Redesigning a minibinder for a Desulfocurvibacter africanus response regulator

The target is the CheY-like receiver domain and winged-helix DNA-binding domain containing response regulator from Desulfocurvibacter africanus.

Target sequence, possibly a single domain: MSDKPVCFVIEDEPIYVAIITEVLEKMNYQTVAAHSEKEAMSLLPRIDPALIVVDMHLHGRPRGLEIIRIIRGRSKRLGSVPIIGVSAADLCDLRPAGGNAEMNAFVSKLHLVQGLAEAVQKVA

Starting minibinder: SRLALLASFFKRFAKSLGEGEVKLSAKQLKRVFRVFFGDGDDELSRKILRIVERKDAERKLRRLLQAIYKGEDEETIEEIVRRLAEQ

Modelled complex:
């Protein structure tokens, strides 16, 4: 039985799942990964995540914000869990005007190793 | 270290695929090295990024990856990086 906090990773590309997992496990998280929105919704009721990492695009579609909103609406606990959004490197202006209060930090995939580590330390 | 993290990543990723080694395209291989070293400000990161930008990057990165899979220590891997960056 592990007492490590769980990070829920929602990312369709296996190589990015592996990179995110490596960073988080070195920071003493255990990870549970979903490779699609459907898998994420199936797994979510079975886990109690302390942190969530969401790719802003899944299968080339900008589903991340809606997924975050669905997660936040599931319970009081999920309403306050730190959520970090990740996105392709060249899209540094993806954050919507007026702020996206649903996510706690945003990380470019270009700086994923250092940037994700820094974001986790800031929000968790 | 970034090198130790990269080594751990490749071993874990290969295990998750049920293979002894990860089969990455040249583009994917360059992307992994850019992600692990792209914002590093140390000499090793600079040398690796120099290798990534070479015409023969794929060959050099695969040789480096082979050393990682063989379990070479960090000093040996750093020397391999140094020599590959000079070529």
């Amino acid at each position: 039985m592990s007492d490590k906090p769980v990070c829920f990773v929602i990312e369709d590309e296996p190589i990015y799942v592996a990179i995110i997992t490596e960073v988080l496990e070195k920071m003493n998280y255990q990870t549970v990964a979903a490779h699609s929105e459907k898998e994420a919704m199936s797994l979510l009721p079975r886990i109690d995540p302390a942190l969530i990492v969401v790719d802003m695009h899944l299968h080339g579609r900008p589903r991340g914000l809606e997924i975050i909103r669905i997660i936040r609406g599931r319970s009081k606990r999920l309403g306050s869990v730190p959520i970090i959004g990740v996105s392709a490197a060249d899209l540094c202006d993806l954050r919507p005007a007026g702020g996206n209060a649903e996510m706690n930090a945003f990380v470019s995939k270009l700086h994923l190793v250092q940037g994700l580590a820094e974001a986790v330390q800031k929000v968790a | 270290s970034r090198l130790a993290l990269l080594a751990s990543f490749f071993k874990r990723f290969a295990k998750s695929l049920g293979e002894g080694e990860v089969k990455l395209s040249a583009k994917q291989l360059k992307r992994v090295f850019r992600v692990f070293f792209g914002d590093g400000d140390d000499e090793l990161s600079r040398k690796i990024l120099r290798i990534v930008e070479r015409k023969d990057a794929e060959r050099k990165l695969r040789r480096l990856l082979q050393a990682i899979y063989k379990g070479e220590d960090e000093e040996t891997i750093e020397e391999i990086v140094r020599r590959l960056a000079e070529q």

All structures and binding effects here are computer predictions, not measurements.

Round 1. The binder takes F to L at position 9, V to R at 32 and F to L at 36, and comes out far behind in the prediction. The original residues cover the target's I15, A18, I19 and V113. The variant has no reliable pose, but shrinking two rings and adding a charge plausibly spoils this hydrophobic fit.

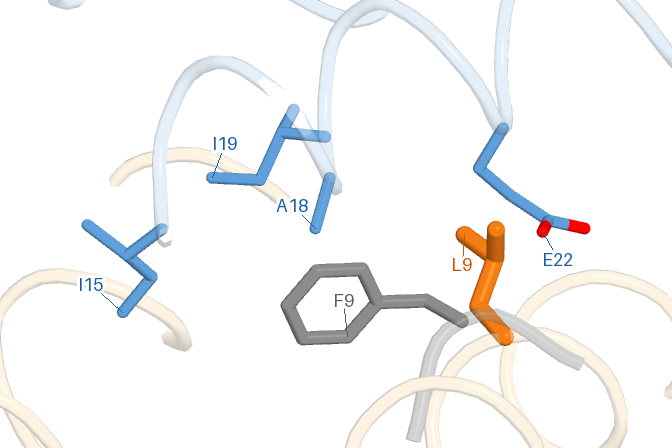
F to L at position 9, overlaid on the parent's pose, with the old side chain gray, the new one orange and target I15, A18, I19 and E22 blue. Each close-up shows one of several predicted models, with close polar atoms joined by dashes; only those that persist from model to model count as bonds in the text.

Round 2. S to R at position 8, in the first helix, is computed to be unfavorable. The serine hydrogen-bonds to target E22. Arginine could pair with that glutamate, but the model cannot place the variant with confidence, so the loss goes unexplained.

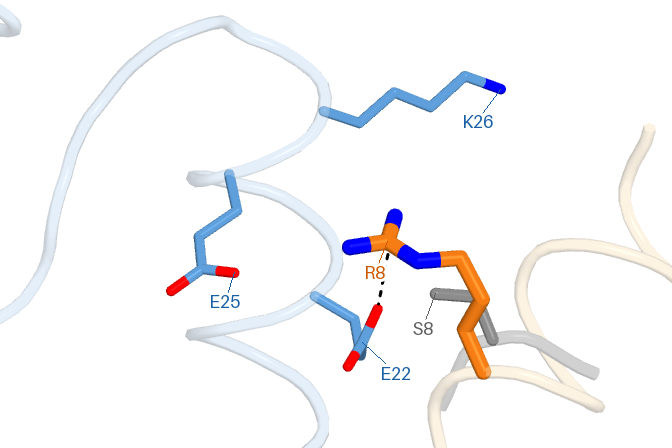
S to R at position 8, beside target E22, E25 and K26.

Round 3. Combining R to F at position 2, F to M at 9 and R to L at 12 is computed to be strongly unfavorable. No dependable pose emerges. Binder R12 forms salt bridges with target E22 and E25 that leucine cannot replace, which is one likely cost.

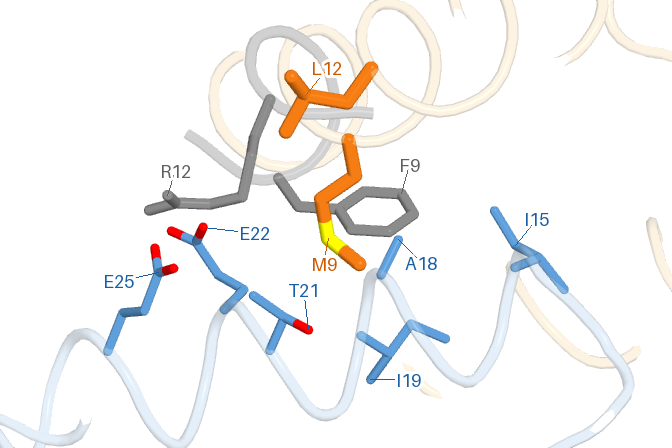
F to M at position 9 and R to L at 12, near target I19, E22 and E25.

Round 4. With R to Q at position 2, L to I at 5 and D to E at 39, the design comes out behind in the prediction. Binder L5 rests against target E22 and K26, while the other two only graze the region around target Q114. The new pose is too uncertain to assign blame.

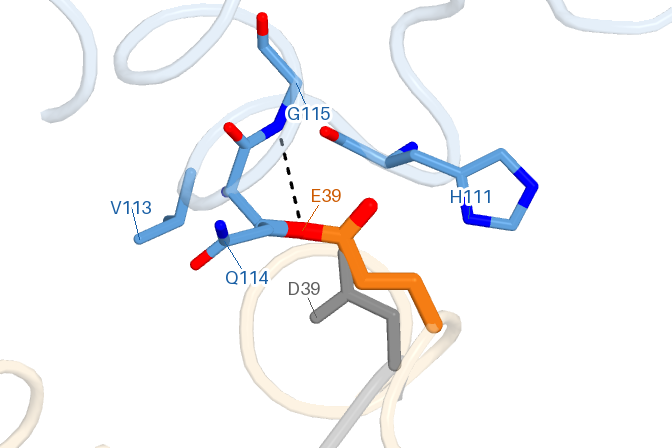
D to E at position 39, near target H111, Q114 and G115.

Round 5. F to Y at position 9 alone is computed to be strongly unfavorable. The phenylalanine lies against target A18, I19 and E22. The variant's placement is unresolved, but the added hydroxyl may find neither room nor a partner there.

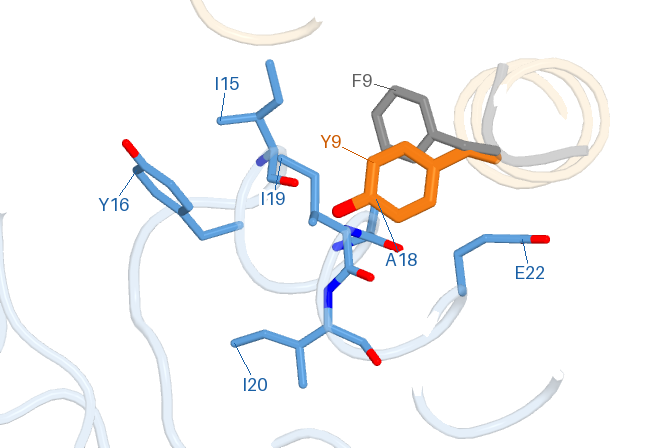
F to Y at position 9, overlaid on the parent's pose, with target A18, I19 and E22.

Round 6. F to K at position 13, V to Q at 32 and F to Y at 36 put the design far behind in the prediction. The old side chains meet target A18, I15, I19 and V113, all nonpolar. Burying polar groups there is probably costly, though no trustworthy pose confirms it.

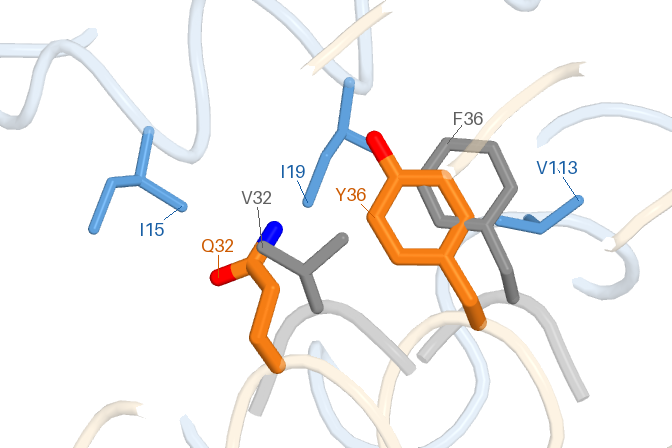
F to Y at position 36 and V to Q at 32, with target I15, I19 and V113.

Round 7. L to Q at position 17 and R to L at 34 put the design far ahead in the prediction. Neither old residue holds a lasting target contact, nor does the new Q17, and L34 only brushes target L110. Binder R12 gains packing against target T21 and E22, but the contacts hardly explain so large a gain. This variant becomes the parent.

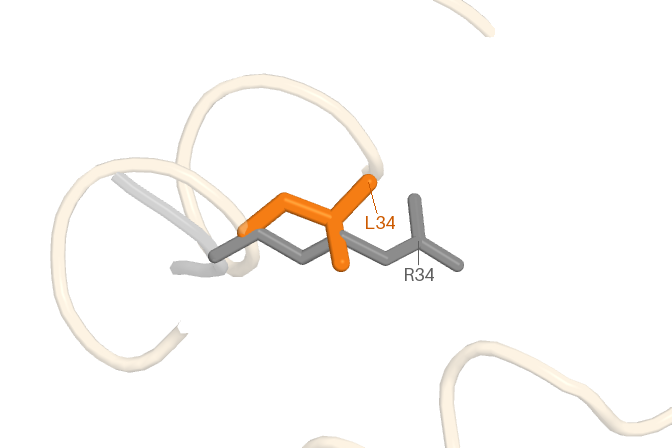
R to L at position 34, with no target residue close enough to draw.

Round 8. Together, S to Y at position 8, R to N at 31 and V to M at 35 are computed to be strongly unfavorable. In the parent, R31 bridges to target E13 and leans on Y16, while V35 meets target I19. Asparagine forfeits the charge and methionine may crowd the interface, although the variant's pose is uncertain.

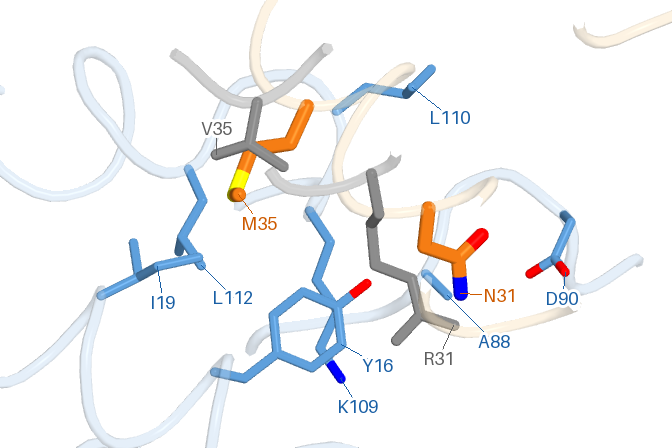
V to M at position 35 and R to N at 31, near target Y16, I19 and L110.

Round 9. A variant with R to S at position 12 and V to Y at 35 comes out far behind in the prediction. It has no convincing pose. Serine cannot keep the salt bridges to target E22 and E25, and tyrosine may be too bulky beside target I19.

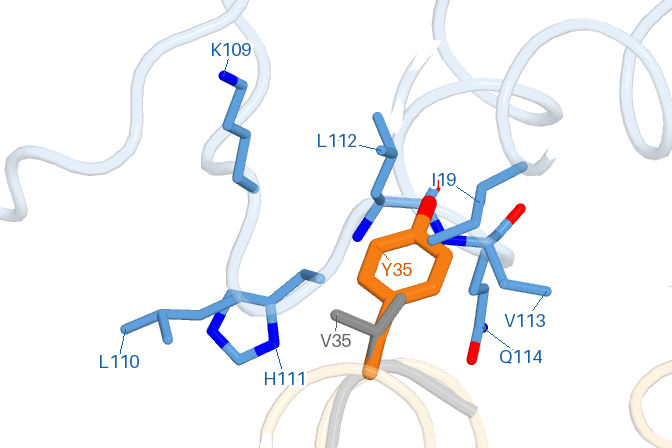
V to Y at position 35, overlaid on the parent's pose, with target I19, L112 and V113.

Round 10. V to A at position 35, in the second helix, is computed to be favorable and is carried forward. Alanine still touches target I19, and its backbone now hydrogen-bonds to the backbone of target V113. The smaller side chain probably lets the two main chains approach.

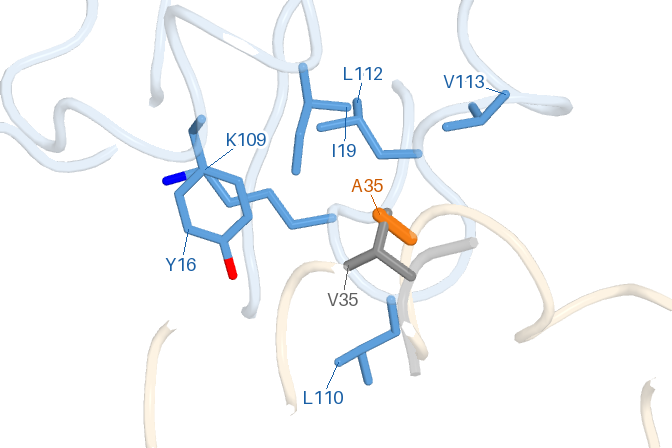
V to A at position 35, with target Y16, I19 and V113.

Round 11. S to R at position 8, F to A at 9 and K to A at 47 come out ahead in the prediction, and all three join the parent. Binder R8 makes a salt bridge with target E22 despite the target's positive K26 nearby. A9 still reaches target I19 and E22, while position 47 stays off the interface. Since the same arginine loses alone in round 2, context matters: removing the neighboring ring may give it room.

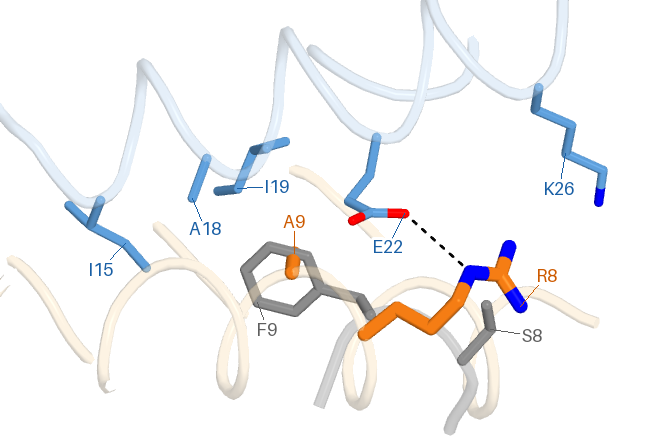
F to A at position 9 and S to R at 8, with target I19, E22 and K26.

Round 12. The set of L to I at position 34, G to Q at 38 and L to A at 65 is computed to be favorable and is kept. Where glycine offered little, the binder's loop residue Q38 lies against target H111 and hydrogen-bonds to it and to the target's L110 backbone. I34 keeps touching L110, and position 65 makes no lasting target contact. Glutamine is a plausible contributor, though never tested alone.

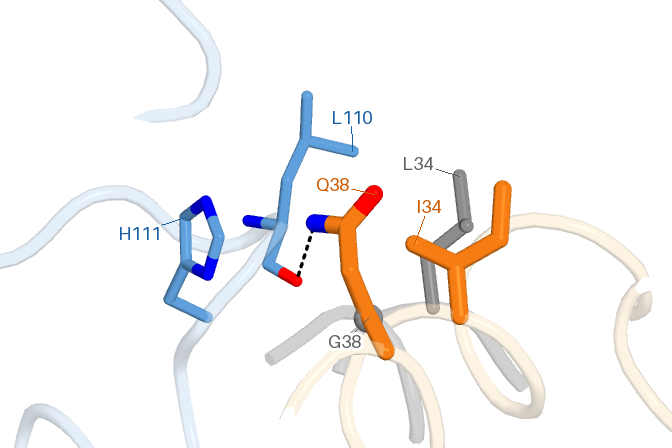
G to Q at position 38 and L to I at 34, with target L110 and H111.

Round 13. D to S at position 39 comes out about level in the prediction, so the parent stays. Serine preserves the hydrogen bond to target H111 and the contact with Q114, suggesting that the charge is dispensable. Binder Q38 loses its hydrogen bonds at no evident cost, a caution against crediting them for round 12.

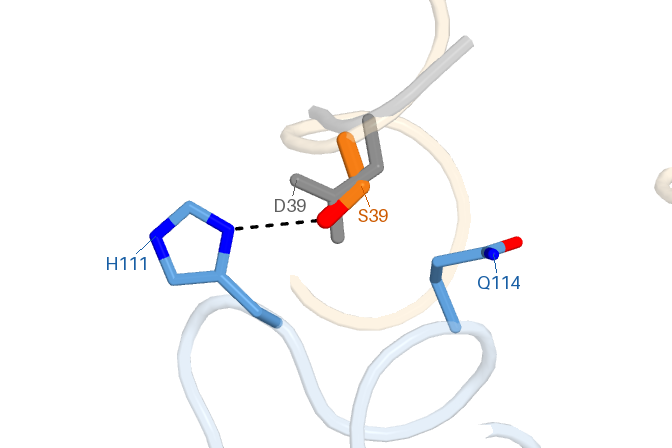
D to S at position 39, with target H111 and Q114.

Round 14. Pairing F to T at position 13 with A to V at 35 is computed to be strongly unfavorable. Threonine still meets target P14 and I15, though with less nonpolar surface to offer. Valine loses the backbone bond to target V113, mirroring round 10.

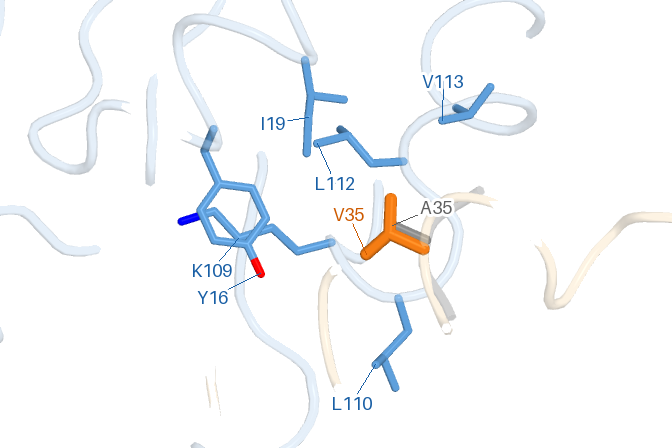
A to V at position 35, with target Y16, I19 and V113.

Round 15. With A to K at position 9 and A to L at 35, the binder falls far behind in the prediction. It docks differently, with K9 bridging to target E13 and L35 against target P14 and V17. The larger side chains probably fit poorly where the alanines met target I19 and V113.

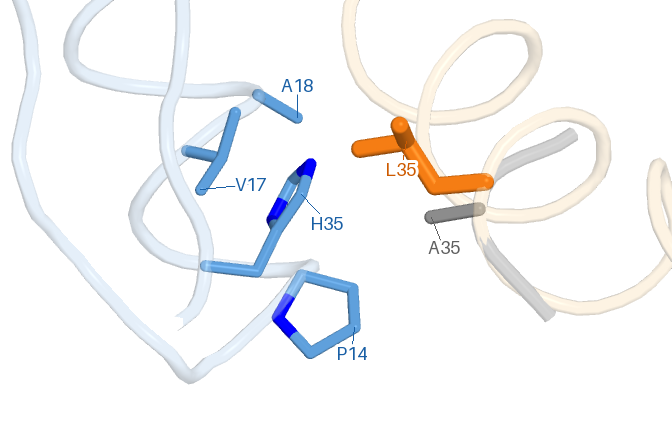
A to L at position 35, with the parent overlaid on the variant's pose, near target P14, V17 and A18.

Round 16. L to F at position 24, R to K at 31 and F to Y at 36 are computed to be strongly unfavorable. Locally, little looks amiss: F24 keeps target I15, Y36 keeps target I19 and V113, and K31 gains a salt bridge to target E13. The cost may lie in burying the hydroxyl, or in contacts lost along the binder's first helix.

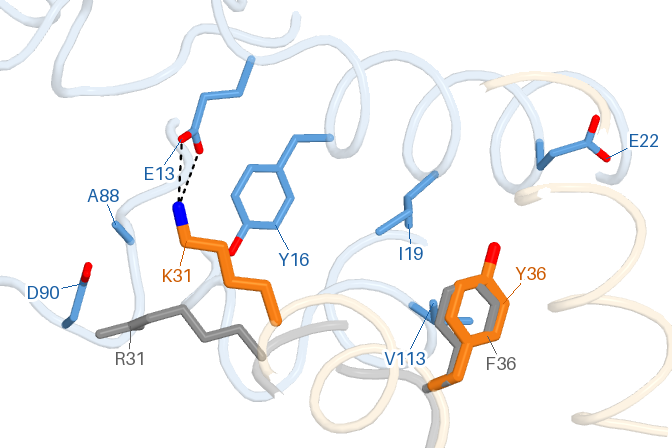
F to Y at position 36 and R to K at 31, with target E13, Y16, I19 and V113.

Round 17. The prediction puts F to L at position 13, Q to A at 28 and F to Y at 36 far behind the parent. L13 and Y36 retain their partners and A28 gives up only glancing contacts, but binder A35 loses its backbone bond to target V113. Tyrosine at 36 is again a suspect, though never isolated.

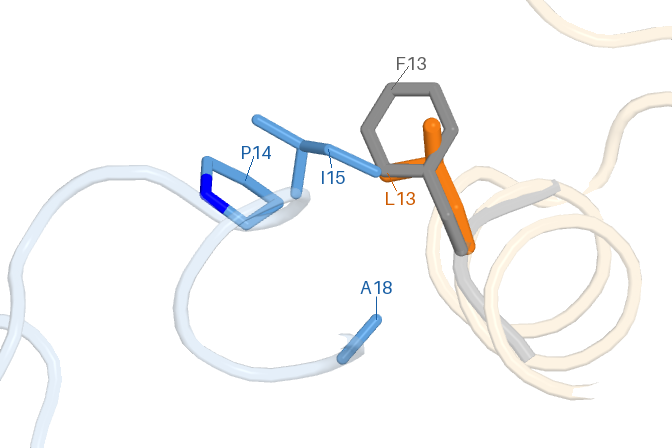
F to L at position 13, with target P14, I15 and A18.

Round 18. R to L at position 2 with K to R at 30 is computed to be roughly neutral, and neither substitution is kept. The hydrogen bond from binder R2 to target Q114 disappears, so it seems to matter little. Position 30 stays clear of the target.

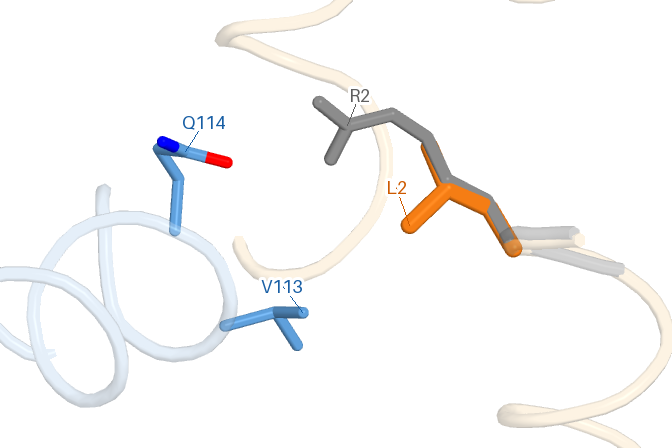
R to L at position 2, with target V113 and Q114.

Round 19. L to R at position 5 and F to L at 13 come out behind in the prediction. Arginine only skims target E22, where leucine sat snugly, and forms no salt bridge. L13 still meets target P14 and I15, but binder A9 and Q17 lose touch with target I19 and P14, suggesting a looser first helix.

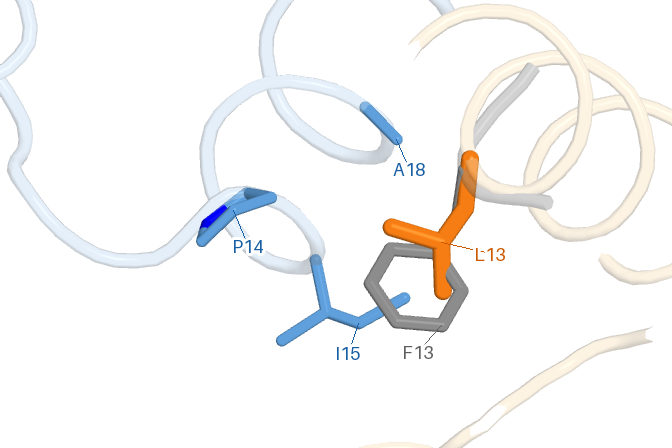
F to L at position 13, beside target P14, I15 and A18.

The best design is the one from round 12, which comes out far ahead of the start in the prediction and has a confidently modelled interface. It carries R8, A9, Q17, I34, A35, Q38, A47 and A65.

Its sequence: SRLALLARAFKRFAKSQGEGEVKLSAKQLKRVFIAFFQDGDDELSRAILRIVERKDAERKLRRLAQAIYKGEDEETIEEIVRRLAEQ

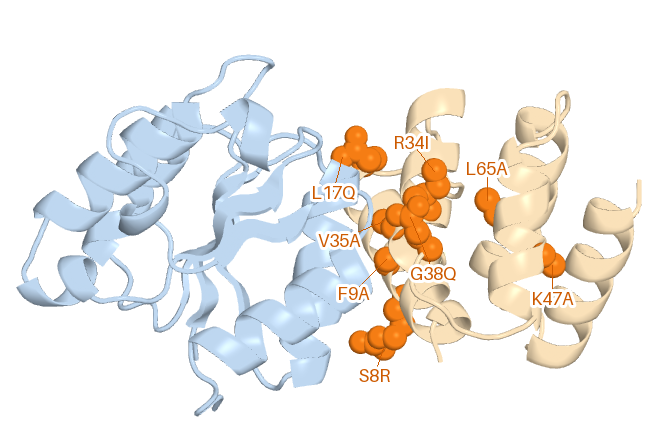
The whole final complex, with the target pale blue, the binder pale orange and the substituted side chains as orange spheres.

The predictions favor a binder that covers the target's P14, I15, I19 and V113 with nonpolar side chains, here A9, F10, F13, L24, V32 and F36. The clearest single lesson is alanine at binder position 35, which appears to allow a backbone hydrogen bond to target V113. Around that core, they favor binder R12 facing target E22 and E25, R8 in the company of A9, a hydrophobic residue at 34 against target L110, and polar loop residues at 38 and 39 beside target H111.

They disfavor tyrosine at binder position 9 and the larger residues tried at 35. On the weaker evidence of combined substitutions, they also argue against polar groups at 13, 32 and 36, and against giving up L5, R12 or the ring of F13.